# Substitutions in a minibinder against a Micrococcaceae recombinase

The target is a resolvase/invertase-type recombinase catalytic domain-containing protein from Micrococcaceae.

Target sequence: MSTDDAIIIEAHDRASRDLQLEEATRLLSEKAKDRGILITRYSFRSFTATLSSGVEYGLIQELDLL

Starting binder sequence: GPEEVSAKELKRYIMELAMLIMIINELRKKGASKKLIRMYEKRFINILDKIPEKYIDFVYRALAMMISDEEKQVLDEGFDALAWKIRARRQ

The two are predicted to dock like this:
């Protein structure tokens, strides 16, 4: 059973945001075989992190939807 | 962008940004939906993104003088979101 669910980050300050993104990146890197990581901002406080076939393995790309 | 802006236009942007900060803060206090709050956040960023980079520090300082201490969190979040947008655009 495999899932590519996004990790949802809600953060009320920059330090908390950075810590959560670093942890999400670490967790996704352990699972990455052939995909990179896409971090998406949806609001002032909301982000997702996911493995994405659109991002080269070993890279982290940022997307802004705000 | 890095477009020039008139002093009159800059003043109008500053006034609109201050109003948006106050609206976002009030909506958060009232427990309004995240979708409604996001709409105002997008408007804030859309306006802020029109201000040439050389004026951004001035705009921040002006807004900080116009808003309450309670509203300062929204101001700081908004400028952080602009920084994110600029960085994402360079990728």
């Amino acid at each position: 059973m495999s899932t590519d669910d996004a990790i949802i980050i809600e953060a009320h300050d920059r330090a908390s945001r950075d810590l959560q993104l670093e942890e999400a990146t670490r967790l996704l890197s352990e699972k990455a075989k052939d995909r990179g990581i896409l971090i998406t901002r949806y609001s002032f406080r909301s982000f997702t992190a996911t493995l994405s076939s659109g991002v080269e393995y070993g890279l982290i790309q940022e997307l802004d939807l705000l | 962008g890095p477009e020039e802006v008139s002093a009159k236009e800059l003043k109008r942007y500053i006034m609109e940004l201050a109003m948006l900060i106050m609206i976002i803060n009030e909506l958060r206090k009232k427990g309004a939906s995240k979708k409604l709050i996001r709409m105002y956040e997008k408007r804030f960023i859309n306006i802020l993104d029109k201000i040439p980079e050389k004026y951004i520090d001035f705009v921040y300082r002006a807004l900080a003088m116009m808003i309450s201490d309670e509203e300062k969190q929204v101001l700081d979040e908004g400028f952080d979101a602009l920084a994110w947008k600029i960085r994402a655009r360079r990728q």

All structures and binding effects are computed rather than measured, and may be mistaken.

## 1. F44L

F44L leaves the calculation indifferent, and the parent is kept. The binder's Phe44, in helix 2, rests against a target loop residue that is also Phe44. The smaller leucine only grazes that ring, so this particular aromatic contact appears dispensable.

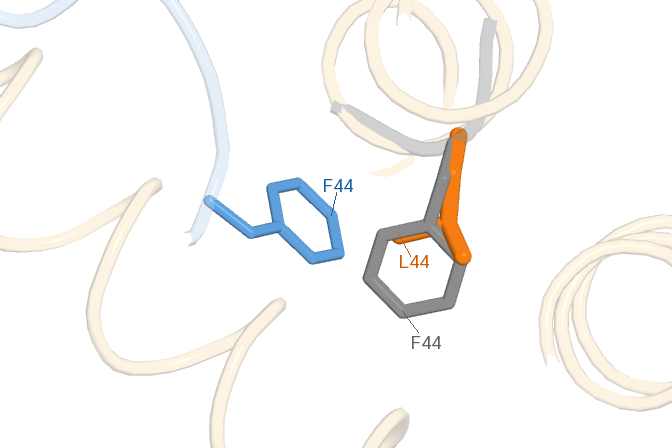
F44L beside target Phe44, with the old side chain in gray, the new one in orange and target residues in blue. Here and below, any dashes link polar atoms that lie close in one sampled model; the discussion ignores those that don't recur across predictions.

## 2. K42I

K42I is favored by the calculation, and this mutant becomes the parent. In binder helix 2, Lys42 hydrogen-bonds to the backbone of target Leu65 and lies against target Leu66. Isoleucine keeps only the Leu66 contact, and binder Arg38 and Arg87 lose some packing. A branched hydrocarbon probably suits the neighboring leucine well enough to outweigh these losses.

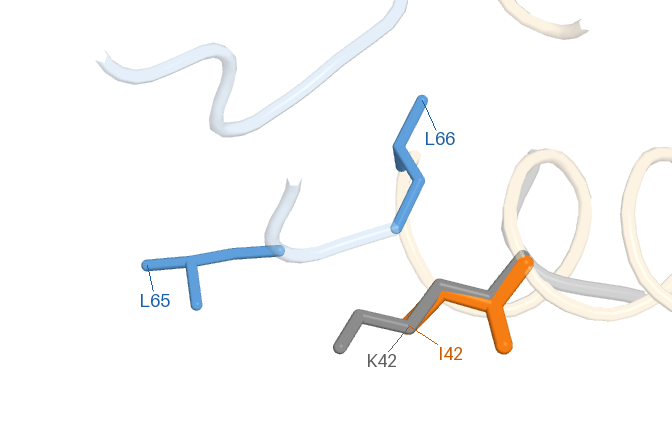
K42I with target Leu65 and Leu66.

## 3. K85H

The calculation strongly disfavors K85H. From binder helix 4, Lys85 packs against target Asp64, forms a salt bridge with it and hydrogen-bonds to the backbone of target Leu66. Histidine still touches and hydrogen-bonds to Asp64 but loses the salt bridge and the backbone bond. Being shorter and mostly uncharged, it presumably cannot serve both partners.

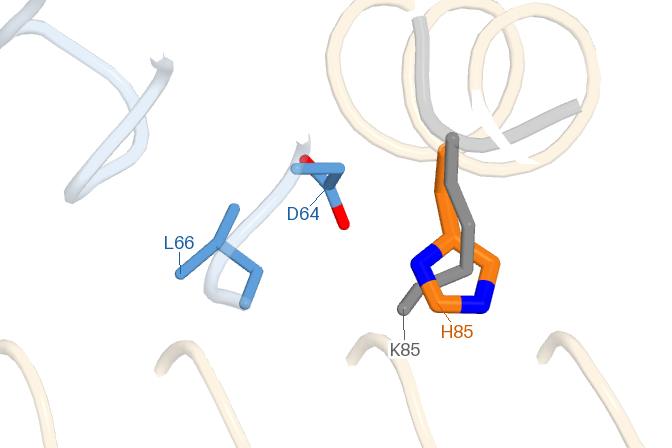
K85H with target Asp64 and Leu66.

## 4. E77P

E77P is heavily disfavored. Glu77, in binder helix 4, sits against target Phe44 and Arg45 and pairs with the arginine's charge. The mutant cannot be placed reliably on the target, so its contacts are unknown. Proline lacks a backbone amide hydrogen and may distort this helix.

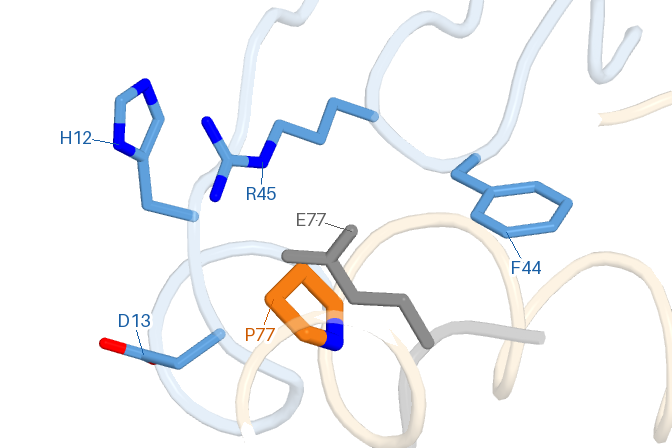
E77P laid onto the parent's pose, with target His12, Asp13, Phe44 and Arg45.

## 5. I45Y

With I45Y, the calculation goes sharply against the mutant. Ile45 of binder helix 2 makes nonpolar contacts with target Phe44 and Leu66, whereas the tyrosine version has no dependable binding pose. A large ring with a polar tip may not fit the space that isoleucine fills.

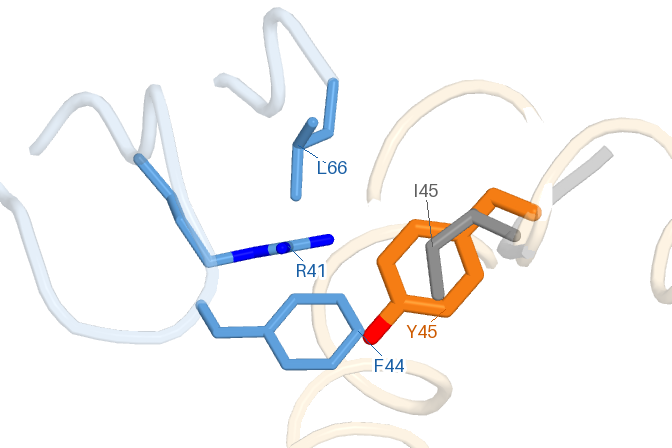
I45Y with target Arg41, Phe44 and Leu66.

## 6. D80E

D80E is strongly disfavored, although it conserves charge. Asp80, in binder helix 4, forms salt bridges with target Arg14, Arg17 and Arg41. Glutamate retains Arg14 and Arg17 but loses Arg41, and renewed packing of binder Arg87 on target Glu62 does not compensate. The extra methylene likely moves the carboxylate away from the spot where these arginines converge.

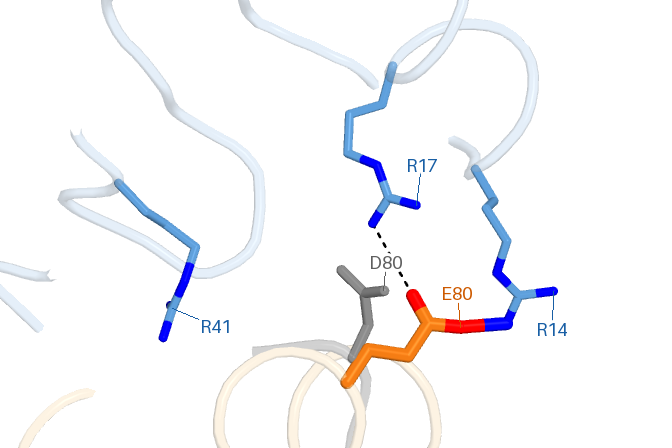
D80E with target Arg14, Arg17 and Arg41.

## 7. R87Q

R87Q is neither favored nor disfavored, so the parent stands. In binder helix 4, the salt bridge from Arg87 to target Glu62 gives way to a hydrogen bond, while binder Trp84 loses touch with target Leu21. A neutral polar partner for Glu62 seems sufficient here.

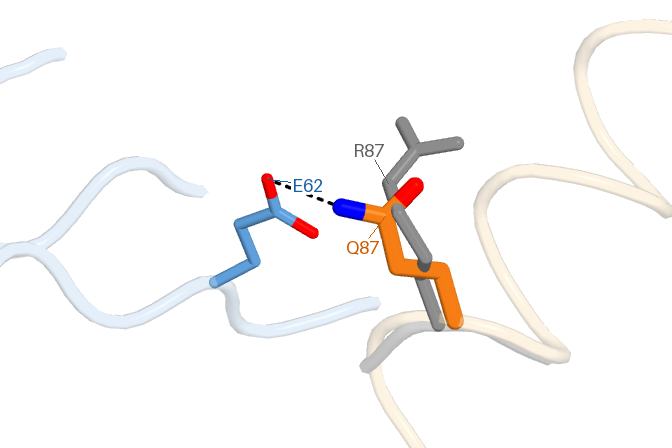
R87Q with target Glu62.

## 8. E77D

The calculation registers little difference for E77D, which is not retained. Aspartate preserves the salt bridge to target Arg45 and the contact with target Phe44. It no longer packs on Arg45, and binder Gln73 loses its hydrogen bond to that arginine. Unlike binder position 80, this site tolerates either length of acid.

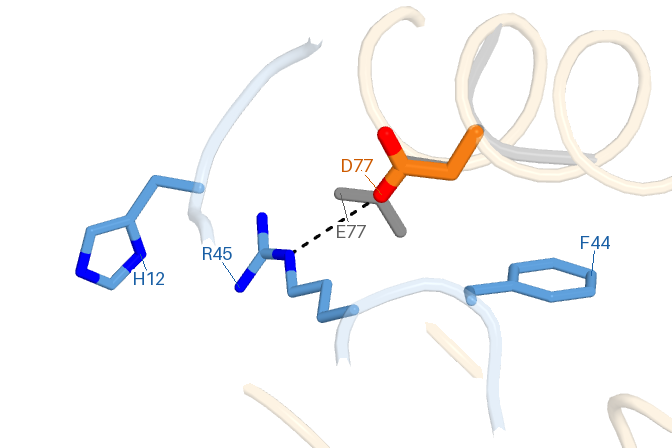
E77D with target His12, Phe44 and Arg45.

## 9. A88N

A88N is disfavored by the calculation. Ala88, late in binder helix 4, nestles against the target strand at Glu62 and Leu63. Asparagine adds a hydrogen bond to Glu62 but gives up Leu63, and binder Gln91 loses its packing and backbone hydrogen bond with Glu62. The larger side chain may displace the binder's tail.

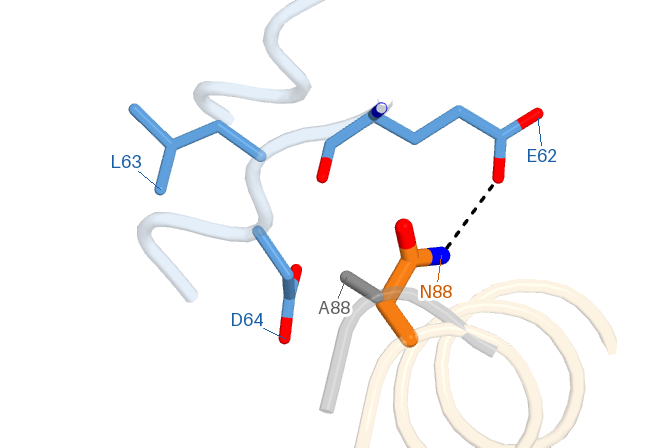
A88N with target Glu62, Leu63 and Asp64.

## 10. E77K

E77K fares far worse than the parent in the calculation. It replaces the binder glutamate paired with target Arg45 by a positive residue, and no trustworthy pose emerges. Repulsion from the arginine is a plausible cause.

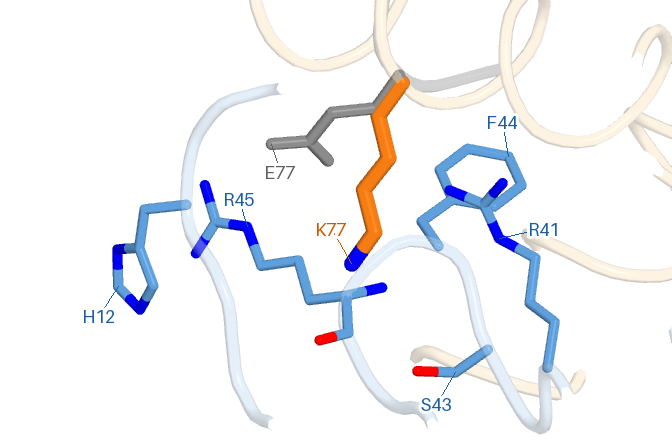
E77K laid onto the parent's pose, with target His12, Arg41, Ser43, Phe44 and Arg45.

## 11. K34V

K34V is essentially neutral and is not carried forward. Lys34, in binder helix 2, forms a salt bridge with target Glu10, while valine makes no lasting contact. That ion pair appears to contribute little, as is common when water competes for the charges.

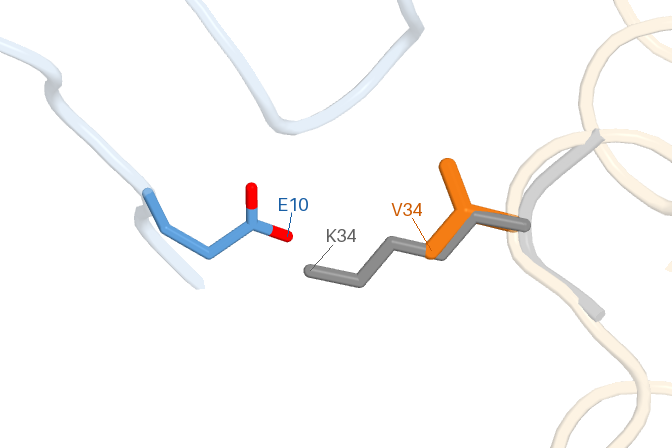
K34V with target Glu10.

## 12. R38Q

The calculation disfavors R38Q. Arg38 of binder helix 2 hydrogen-bonds to the backbones of target Tyr42 and Leu65. Glutamine reaches only Tyr42, and a new contact between binder Glu41 and target Ser43 does not make up the difference. Arginine's length and branched donor group probably let it link these separate loops.

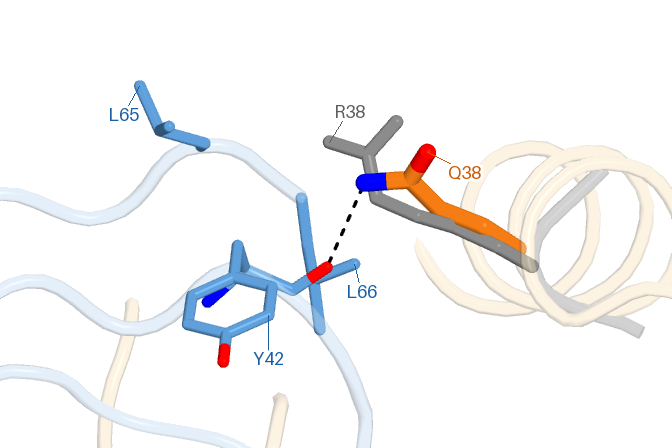
R38Q with target Tyr42, Leu65 and Leu66.

## 13. Q91K

Q91K is disfavored relative to the parent. The binder's C-terminal Gln91 lies against target Gln61 and Glu62, hydrogen-bonding to both the backbone and side chain of the latter. Lysine holds no stable contact, despite a charge complementary to Glu62. An amide, which can both donate and accept hydrogen bonds, seems better matched to this strand.

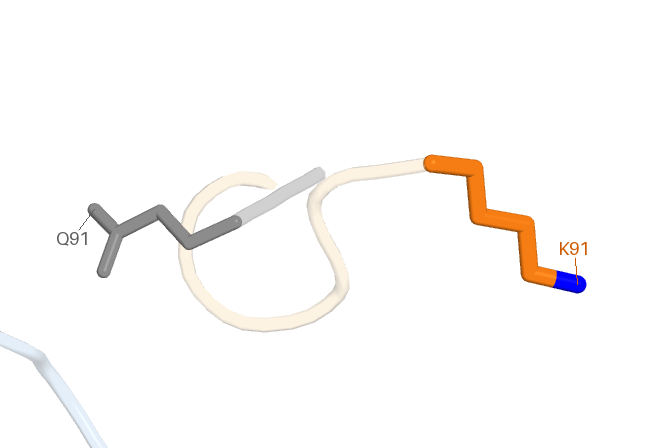
Q91K, with the parent binder laid onto the new pose and no target residue near enough to draw.

## 14. A83E

The calculation favors A83E, making this mutant the new parent. Ala83, in binder helix 4, has no persistent target contact, but glutamate reaches target Arg14 and forms a salt bridge. Binder Trp84 also gains packing on target Arg17, and binder Arg87 on target Glu62, although binder Gln73 loses its bond to target Arg45. The benefit likely comes from adding an acid to the arginine cluster while leaving binder Asp80 in place.

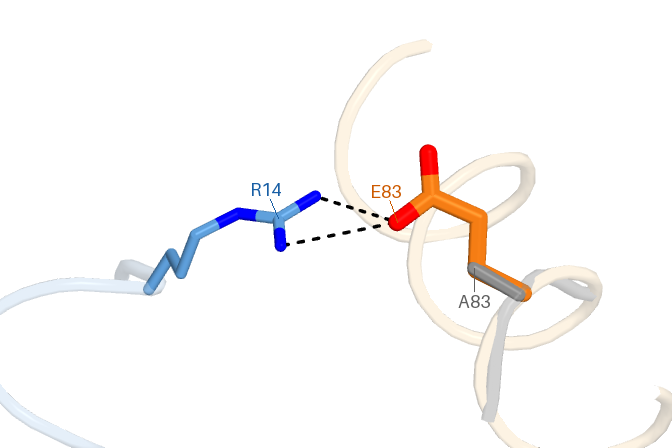
A83E with target Arg14.

## 15. E77Q

E77Q is favored and joins K42I and A83E in the parent. Glutamine gives up the salt bridge to target Arg45 but still packs on it and on target Phe44. It also touches target His12 and hydrogen-bonds to its backbone, a bond previously made by binder Gln73, while binder Val74 gains contact with target Phe44. Negative charge is therefore not required here, and the amide's ability to donate a hydrogen bond may explain its advantage.

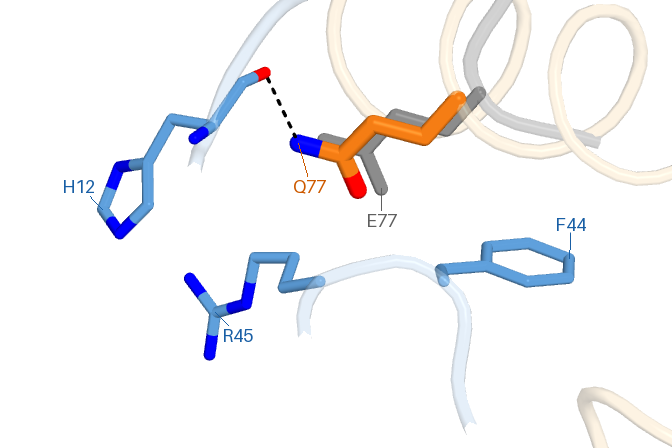
E77Q with target His12, Phe44 and Arg45.

## 16. A88H

A88H is strongly disfavored, and the parent is kept. Histidine trades the binder alanine's contact with target Leu63 for packing and a backbone hydrogen bond at target Glu62. Binder Arg38 regains packing on target Tyr42, but nearer neighbors suffer: binder Trp84 and Gln91 lose hydrogen bonds to the backbones of target Leu63 and Glu62, respectively, and binder Arg87 loses packing. As with asparagine, added bulk seems to disturb the fit along this strand.

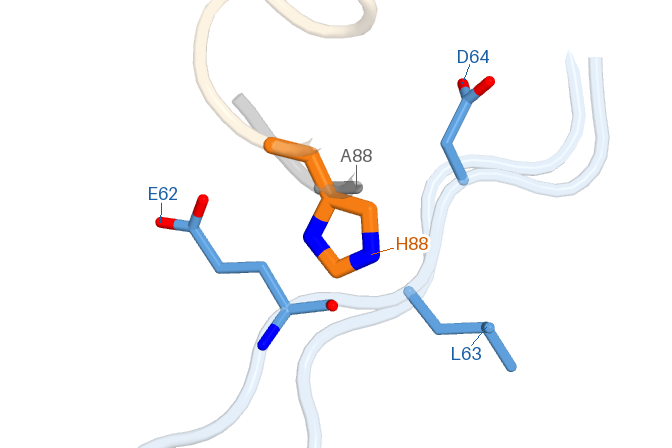
A88H with target Glu62, Leu63 and Asp64.

## The final design and what the target wants

The best design carries K42I, E77Q and A83E. The calculation favors it by a wide margin over the starting binder and models its interface with confidence.

Final binder sequence: GPEEVSAKELKRYIMELAMLIMIINELRKKGASKKLIRMYEIRFINILDKIPEKYIDFVYRALAMMISDEEKQVLDQGFDALEWKIRARRQ

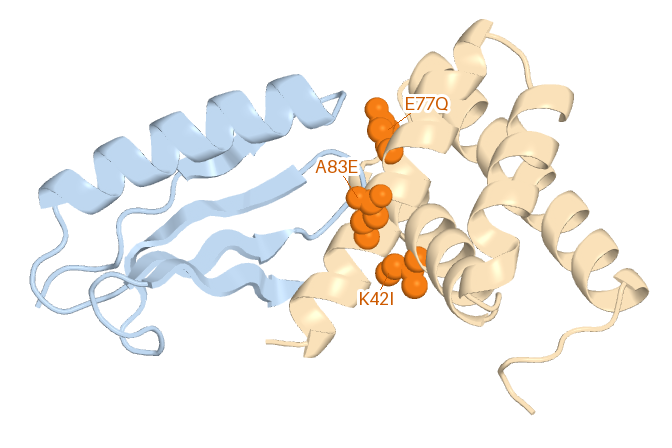
The final complex, with the target in pale blue, the binder in pale orange and side chains that differ from the start as orange spheres.

Binder helices 2 and 4 carry most of the interface. Facing the target's Arg14, Arg17 and Arg41, the predictions favor a short acid at binder position 80, supported by glutamate at 83. Around target Phe44 and Leu66, they favor compact hydrophobic residues, with isoleucine at binder positions 42 and 45. Binder Trp84 packs broadly, including against target Leu21, Ile39 and Phe47, though its importance is untested by substitution.

Target backbone groups are best met, in these models, by binder Arg38, Gln77, Lys85 and Gln91, with Lys85 also pairing with target Asp64. Binder positions 34, 44 and 87 each tolerate the replacement tried.

The predictions argue against bulk at binder positions 45 and 88, proline or lysine at 77, a longer acid at 80, shorter side chains at 38 and 85, and lysine at 91.